# A minibinder against a Bacillota DNA methyltransferase

The binder covered a loop and the neighbouring helical surface near the C-terminus of methylated-DNA–protein-cysteine methyltransferase from Bacillota. All structures and binding outcomes here were computed rather than measured.

Target sequence: MINKKDNKDKVFYSIYDFPIGKIFIASTQRGVLALFLNHEKKFFSWLNQHFDKNNLYHLQEYNDYLADQLKEYFAGYRQSFEVNLDLRGTEFQKKVWRELQKIPYGKTVTYKELALKVGGANYARAVGGANNKNPISIIIPCHRVIGSDGSLIGYAPGLTIKARLLQLEQYGQTLFNLNFQSQK

Starting binder, 63 residues: MTIKEEIEEDIKLFVRGVKKNLKIVEHYAVPEGNPEKALIILDYIVNRTHMFEEKIKAKMKLL

Folding the sequences together gives this model.
């Protein structure tokens, strides 16, 4: 849901190279607005959908503090993020995203379990939709939600990214680096 | 539900999940696909299989 007042906010975005790919971050003065993995066109389409193009600023150092936390996360040293979030979405989406933030590092929940927390078992499909619309990947950990049968189901950045994030959190940096680099 | 019935259900869910994840592997393991992505998903399946083995071993001790 776009609020006309919120469209006047200045948005500062940055682009970072990580072993998992390019990470696109946007923030307002209220906090982190978006974090997209690899999908440059989707990132800028999302920004242009929600904000006036004249209020979008490329300011690389603005998000460096979060990039530093992401470096620690991918190195296996960080399990939680110290950031403020500027969440933009429907009340249902925000309810789902807040429940996602409660899922501990290295753990998973099922879509059914998440649905029960936000309204009942019949919400599983709607929860999946809200997960797919998560604007702040990794920090809002929708990658930690899987099928009751262990199937990956879906992930907006891609299922291989989801698998790699789960492996990092469950097995640490060494296994993630070995698989990514194809060493030994 | 008895331990036996729990094990039977666990097996059914595991088989279903492996089949779904293998369809993702099939998607990438084609001439125009990406074999590195297929291997990443295969590694995920291996990890889930190990977790399944540990779960079943623990339940068998309760029989």
């Amino acid at each position: 849901m776009i609020n006309k007042k919120d469209n006047k906010d200045k948005v500062f975005y940055s682009i970072y190279d990580f072993p998992i790919g390019k990470i696109f971050i946007a923030s307002t003065q209220r906090g982190v607005l978006a974090l997209f993995l690899n999908h440059e066109k989707k990132f800028f389409s999302w920004l242009n959908q929600h904000f006036d193009k004249n209020n979008l600023y490329h300011l690389q150092e603005y998000n460096d503090y979060l990039a530093d936390q992401l470096k620690e996360y991918f190195a296996g040293y960080r399990q939680s993020f110290e950031v403020n979030l500027d969440l933009r979405g429907t009340e249902f989406q925000k309810k789902v995203w807040r429940e996602l933030q409660k899922i501990p590092y290295g753990k998973t929940v099922t879509y059914k379990e998440l649905a029960l927390k936000v309204g009942g078992a019949n919400y599983a499909r709607a929860v999946g939709g809200a997960n797919n619309k998560n604007p702040i990947s990794i920090i809002i950990p929708c990658h930690r939600v899987i099928g009751s049968d262990g199937s990956l189901i879906g992930y907006a950045p891609g299922l291989t990214i989801k698998a790699r994030l789960l492996q990092l959190e469950q097995y640490g940096q060494t296994l993630f680096n070995l698989n990514f680099q194809s060493q030994k | 539900m008895t331990i036996k019935e729990e094990i039977e259900e666990d097996i059914k869910l595991f088989v279903r999940g492996v089949k779904k994840n293998l369809k993702i592997v099939e998607h990438y393991a084609v001439p125009e696909g990406n074999p590195e992505k297929a291997l990443i998903i295969l590694d995920y399946i291996v990890n889930r299989t190990h977790m399944f083995e540990e779960k079943i071993k623990a339940k068998m001790k309760l029989l």

The binder's first helix met target loop residues D149 to L152 and reached L159 and T160. Its second helix ran from target T160 to Y171, with binder Y44 reaching back to the loop. Each variant was compared with the baseline, the best design up to that point.

## K20→H + R48→Y

On this prediction, the pair made binding weaker, and it was dropped. Binder H20 gave up lysine's salt bridge to target D149 for a hydrogen bond to the L152 backbone. Binder Y48 settled against target D149 and G150, hydrogen-bonding to the latter's backbone. These exchanges did not clearly explain the loss.

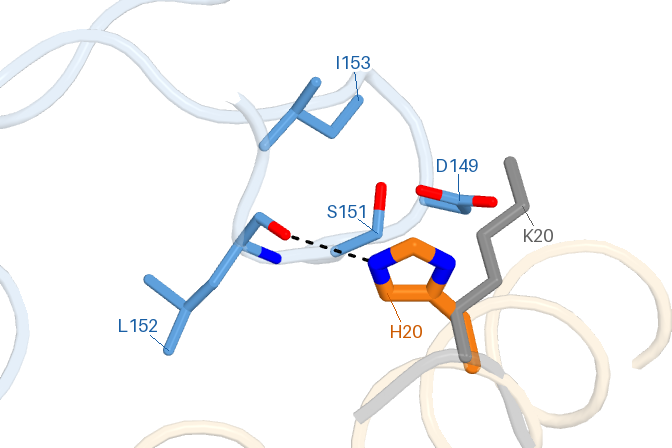
K20→H beside target D149, S151 and L152, with the old side chain gray, the new one orange and target residues blue. In every panel, a dashed line is a polar contact in that particular model; the text counts only contacts that most of the models share.

## D43→E + Y44→K + M51→F

For this variant, predicted binding was far lower, with no reliable pose. Binder Y44 had hydrogen-bonded to the target's G150 backbone and rested on L152 and A163, whereas D43 and M51 only grazed the target. Trading that ring for a flexible, charged chain was the likeliest cause.

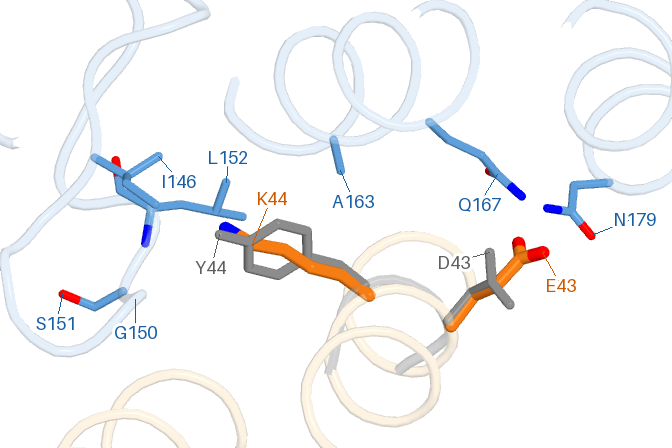
Y44→K + D43→E, overlaid on the earlier pose, near target G150, L152 and Q167.

## L13→A + R16→T + K20→A + N47→K

The binder ended up binding far worse in the model and could not be placed with confidence. Binder L13 had leaned on target D149, R16 and K20 had formed salt bridges to it, and N47 had met Y171. Stripping away both cover and countercharge around the aspartate may have hurt.

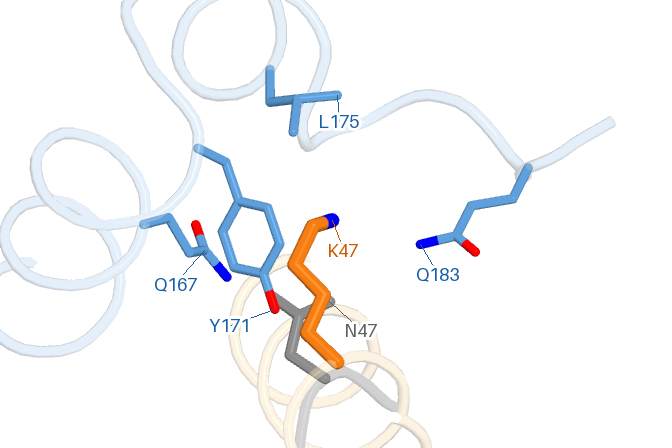
N47→K near target Q167, Y171 and L175.

## I40→V + D43→Q + R48→Y

Set against the baseline, this variant's predicted binding was superior, and all three mutations were carried forward. The smaller binder V40 still touched target T160 and R164, while neutral Q43 gained a hydrogen bond to N179. Y48 lay against target D149 and G150, where arginine had only brushed the loop, although Y44 lost contact with A163. No single mutation could take the credit.

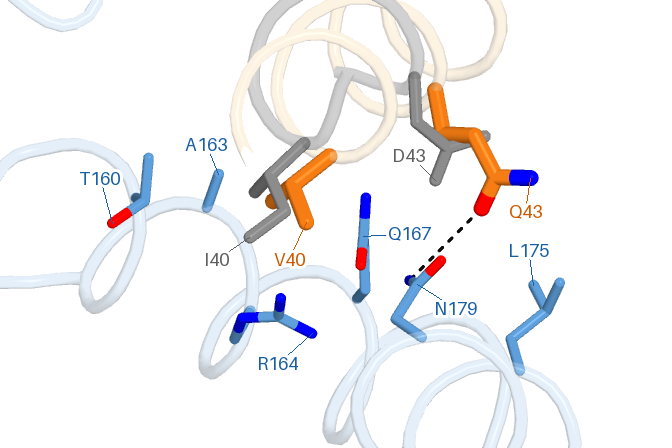
I40→V + D43→Q near target T160, R164 and N179.

## L13→R + N21→V + E36→Q + Y48→K

The computed outcome was a large loss, without a trustworthy pose. Binder N21 had hydrogen-bonded to the backbone of target G150 and L152, which valine's side chain cannot do. The variant also replaced L13 and Y48 at the loop and E36 beside target Q183, so the cause was not isolated.

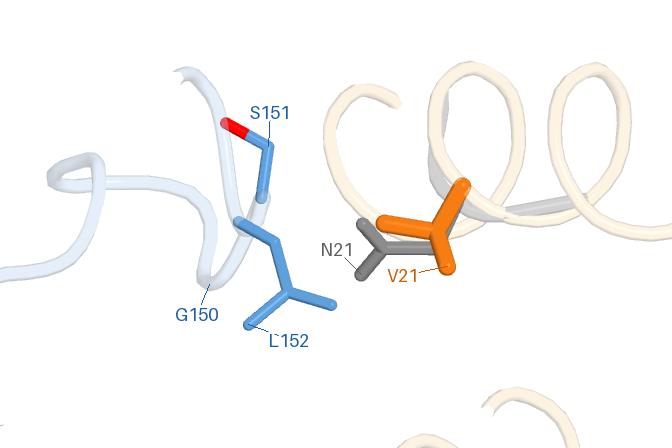
N21→V, overlaid on the earlier pose, beside target G150, S151 and L152.

## L13→K + I24→A + V40→I + Q43→R

These mutations were expected to weaken binding greatly. Binder K13 only skimmed target D149, and A24 no longer reached L159. Binder I40 added contacts with target N179 and Q183, R43 kept the N179 hydrogen bond, and Y48 gained one to G150. The lost packing on the first helix may have outweighed these gains.

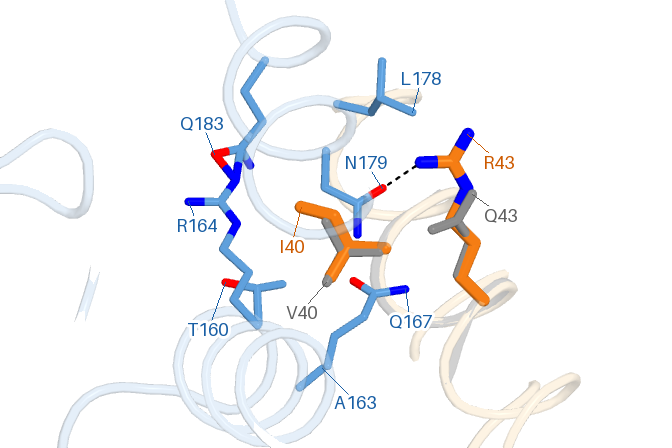
V40→I + Q43→R near target R164, N179 and Q183.

## F14→Y + R16→Q + N21→Q + M51→K

On this prediction, binding became weaker. Binder Q21 touched target S151 and L152 but lost asparagine's backbone hydrogen bonds, suggesting that an extra methylene misplaced the amide. Binder Y14 and Y48 both lost touch with target D149. New hydrogen bonds from Q16 to target D149 and from K51 to Q170 apparently did not compensate.

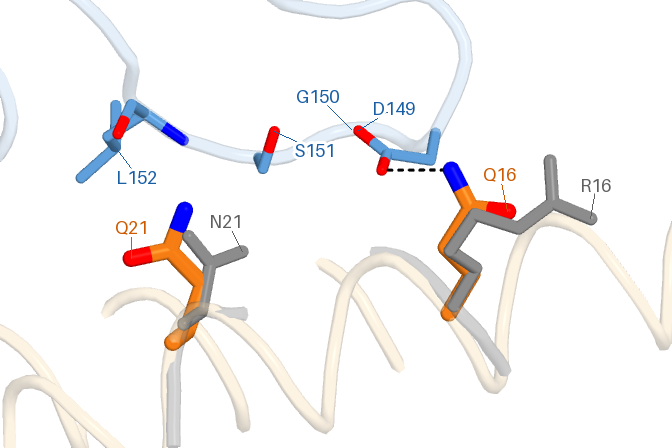
N21→Q + R16→Q along target D149 to L152.

## G17→A + I41→A + Y48→E

Modelled binding was far lower, and the pose was uncertain. Binder G17 had sat close to target D149 and S151, where even a methyl group might crowd the loop. A41 shortened a side chain that had rested on target T160, and E48 risked repulsion from D149. Any of these could have contributed.

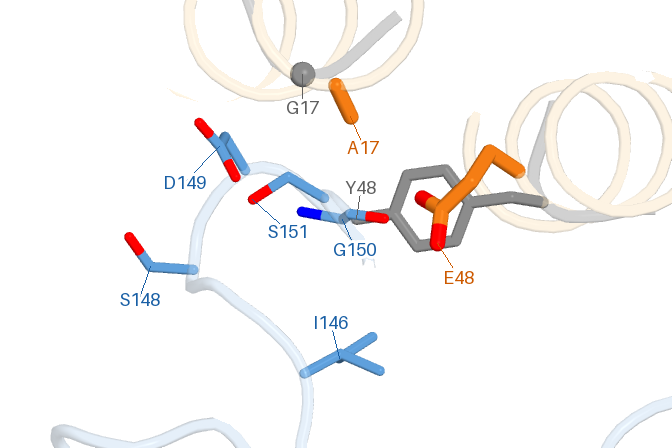
Y48→E + G17→A, overlaid on the earlier pose, near target I146, D149 and G150.

## E36→Y + N47→V

With this pair, the binder was predicted to bind far worse. Binder Y36 made only glancing contact with target Q183, against which glutamate had rested. V47 still met target Y171, though without a polar amide. Such modest contact changes left the size of the drop unexplained.

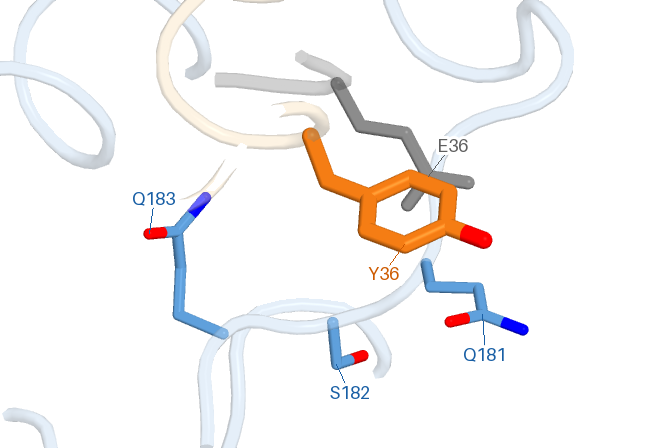
E36→Y near target Q181, S182 and Q183.

## E9→R + K20→H

This variant's computed binding was indistinguishable from the baseline's, and it was not kept. Binder position 9 stayed off the interface. H20 again swapped the salt bridge with target D149 for a hydrogen bond to the L152 backbone, apparently a roughly even trade here.

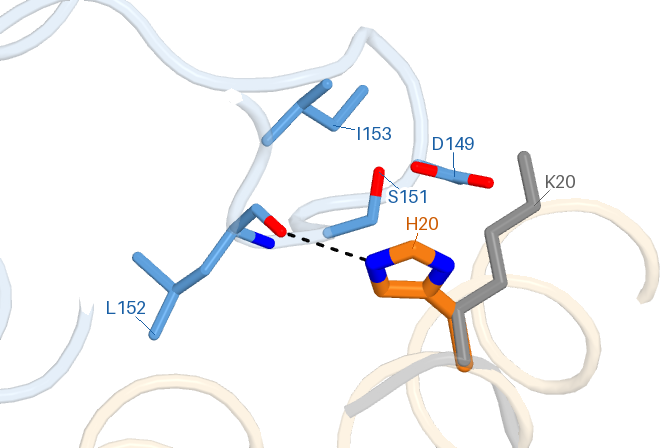
K20→H beside target D149, S151 and L152.

## K20→N + I24→L + Y44→A + M51→Y

The predicted outcome was a steep loss, with no dependable placement. Binder A44 could neither fill tyrosine's space against target L152 and L166 nor reach the G150 backbone, a plausible cause. However, the binder also lost K20's charge beside target D149 and changed shape at L159 and Q170.

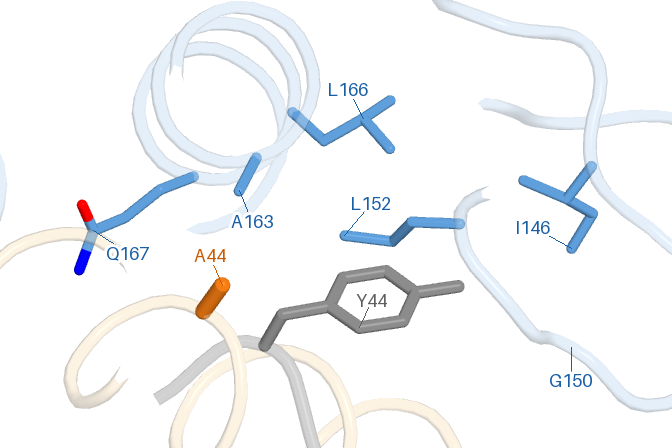
Y44→A among target G150, L152 and L166.

## F14→H + M51→Q

The pair was expected to improve binding and joined the baseline. Binder H14, like phenylalanine, only grazed target D149. Where methionine had brushed target Q170, binder Q51 hydrogen-bonded to Q170 and Y171, and N47 gained a backbone hydrogen bond to Y171. An amide can both donate and accept such bonds, which probably suited this polar patch, though Q51 was not tested alone.

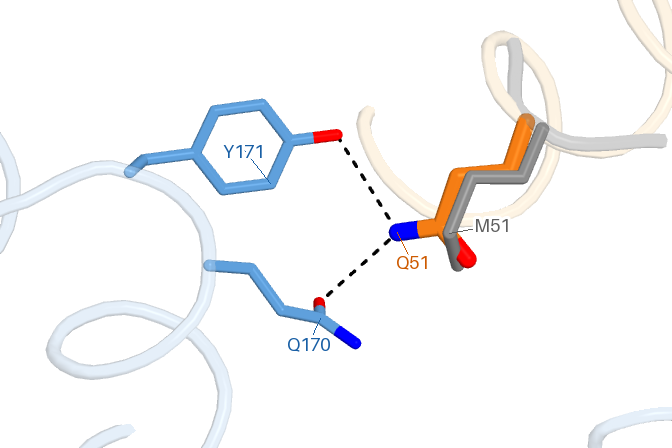
M51→Q beside target Q170 and Y171.

## L13→S + N21→D + Q43→M + N47→K

On this prediction, binding became far weaker, and no convincing pose emerged. Binder D21 kept asparagine's shape but lost its hydrogen-bond donor and brought negative charge near target D149. The binder's existing contacts from L13 to D149, Q43 to Q167 and N47 to Y171 were all put at risk too.

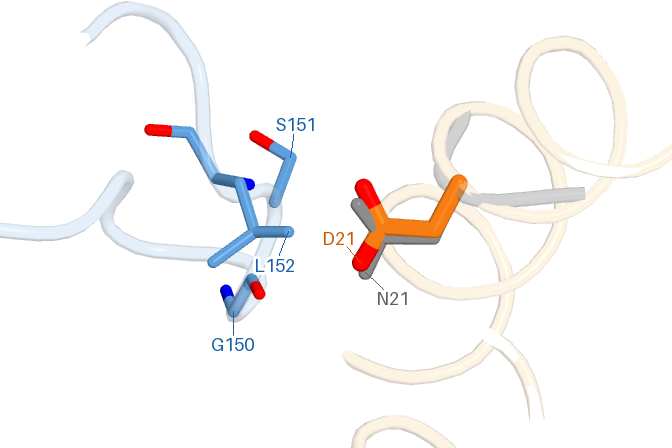
N21→D, overlaid on the earlier pose, beside target G150, S151 and L152.

## K20→R + I41→Q + Q43→S + Y44→L

Computed binding was much lower, and the placement was unreliable. Binder R20 conserved the charge near target D149, but Q41 and S43 altered side chains that had lain on T160 and Q167. L44 remained hydrophobic yet lacked tyrosine's ring and hydroxyl, hinting that nonpolar bulk alone was insufficient there.

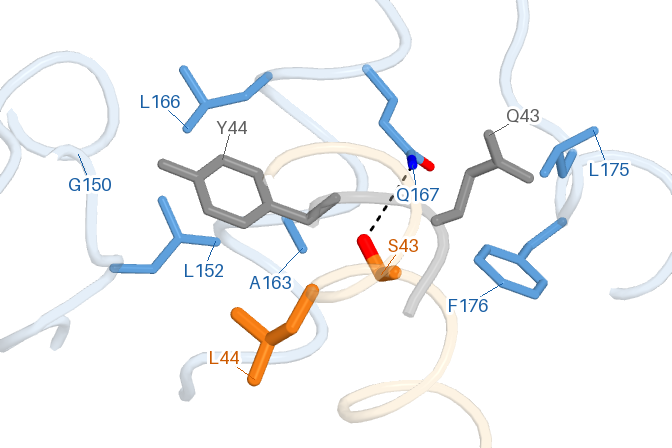
Y44→L + Q43→S near target L152, L166 and Q167.

## K20→N + V40→I + Q43→S + Y48→R

The binder ended up binding worse in the prediction. Binder N20 made only a hydrogen bond to target D149 in place of the salt bridge, and R48 still touched G150. I40 kept target R164 but lost T160 and a backbone hydrogen bond to Q167, while short S43 hardly reached Q167. The cost seemed to be spread over several weakened contacts.

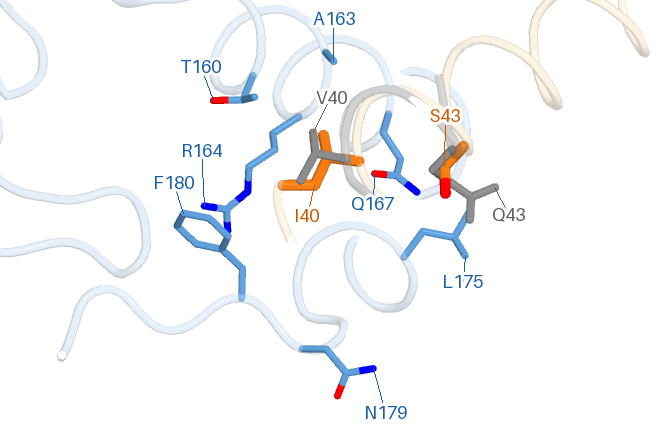
V40→I + Q43→S near target T160, R164 and Q167.

## V15→I + K20→H + H27→Q + P31→T

Against the baseline, modelled binding was superior, and all four mutations were kept. Binder H20 once more exchanged the target D149 salt bridge for the L152 backbone hydrogen bond, while positions 15, 27 and 31 made no lasting target contact. Since histidine had earlier accompanied a loss and a tie, the contacts did not explain the gain. Changes within the binder's own fold may have helped.

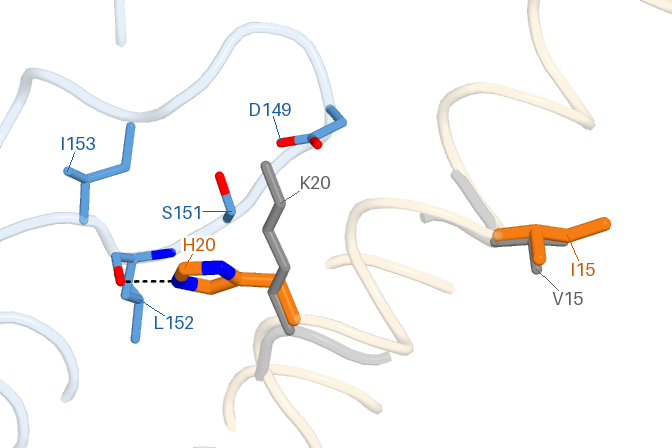
K20→H + V15→I, with target D149, S151 and L152.

## H20→Q + K37→Q + V40→Y + Y44→L

The modelled outcome was a large loss, leaving no credible pose. Binder L44 again could not make tyrosine's hydrogen bond to target G150, and bulky Y40 may have crowded T160 and R164. The side chains that had met target L152 (H20) and T160 (K37) changed as well.

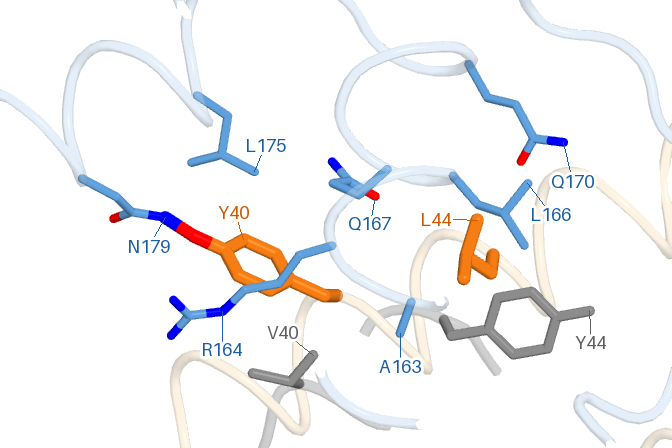
Y44→L + V40→Y near target R164, L166 and Q167.

## The resulting design

The best design combined F14→H + V15→I + K20→H + H27→Q + P31→T + I40→V + D43→Q + R48→Y + M51→Q. It was predicted to bind far better than the start, with a confidently modelled interface.

Final binder: MTIKEEIEEDIKLHIRGVKHNLKIVEQYAVTEGNPEKALVILQYIVNYTHQFEEKIKAKMKLL

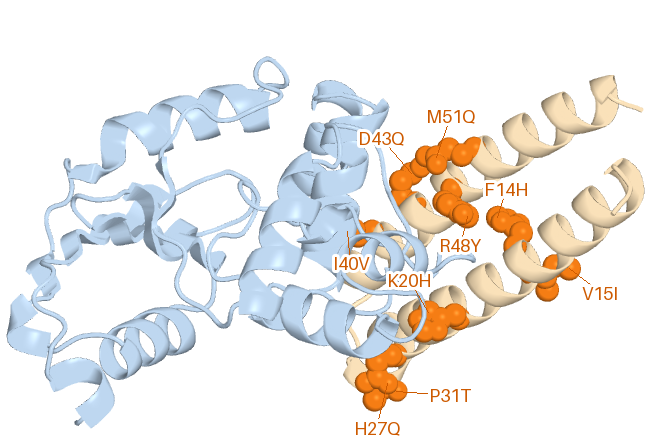
The final complex, with the target pale blue, the binder pale orange and side chains that differ from the start as orange spheres.

## What this target wants

The predictions favored hydrogen bonds to the target's loop backbone: binder N21 to G150 and L152, and Y44 to G150, with its ring against L152 and L166. Around target D149 they favored leucine at binder position 13, arginine at 16 and tyrosine at 48. Position 20 accommodated lysine or histidine.

Along the target's helical surface, the favored design placed I24 on L159, with Y28, K37, I41 and a compact V40 around T160. The amides of binder N47 and Q51 met the polar patch at target Q170 and Y171.

The predictions argued against replacing binder N21 or Y44, and against disturbing L13, I24, I41 or N47, since every variant that did so lost ground. Acidic side chains facing the loop and bulk at position 40 also looked unfavorable. Because mutations always came in groups, these preferences remain inferences.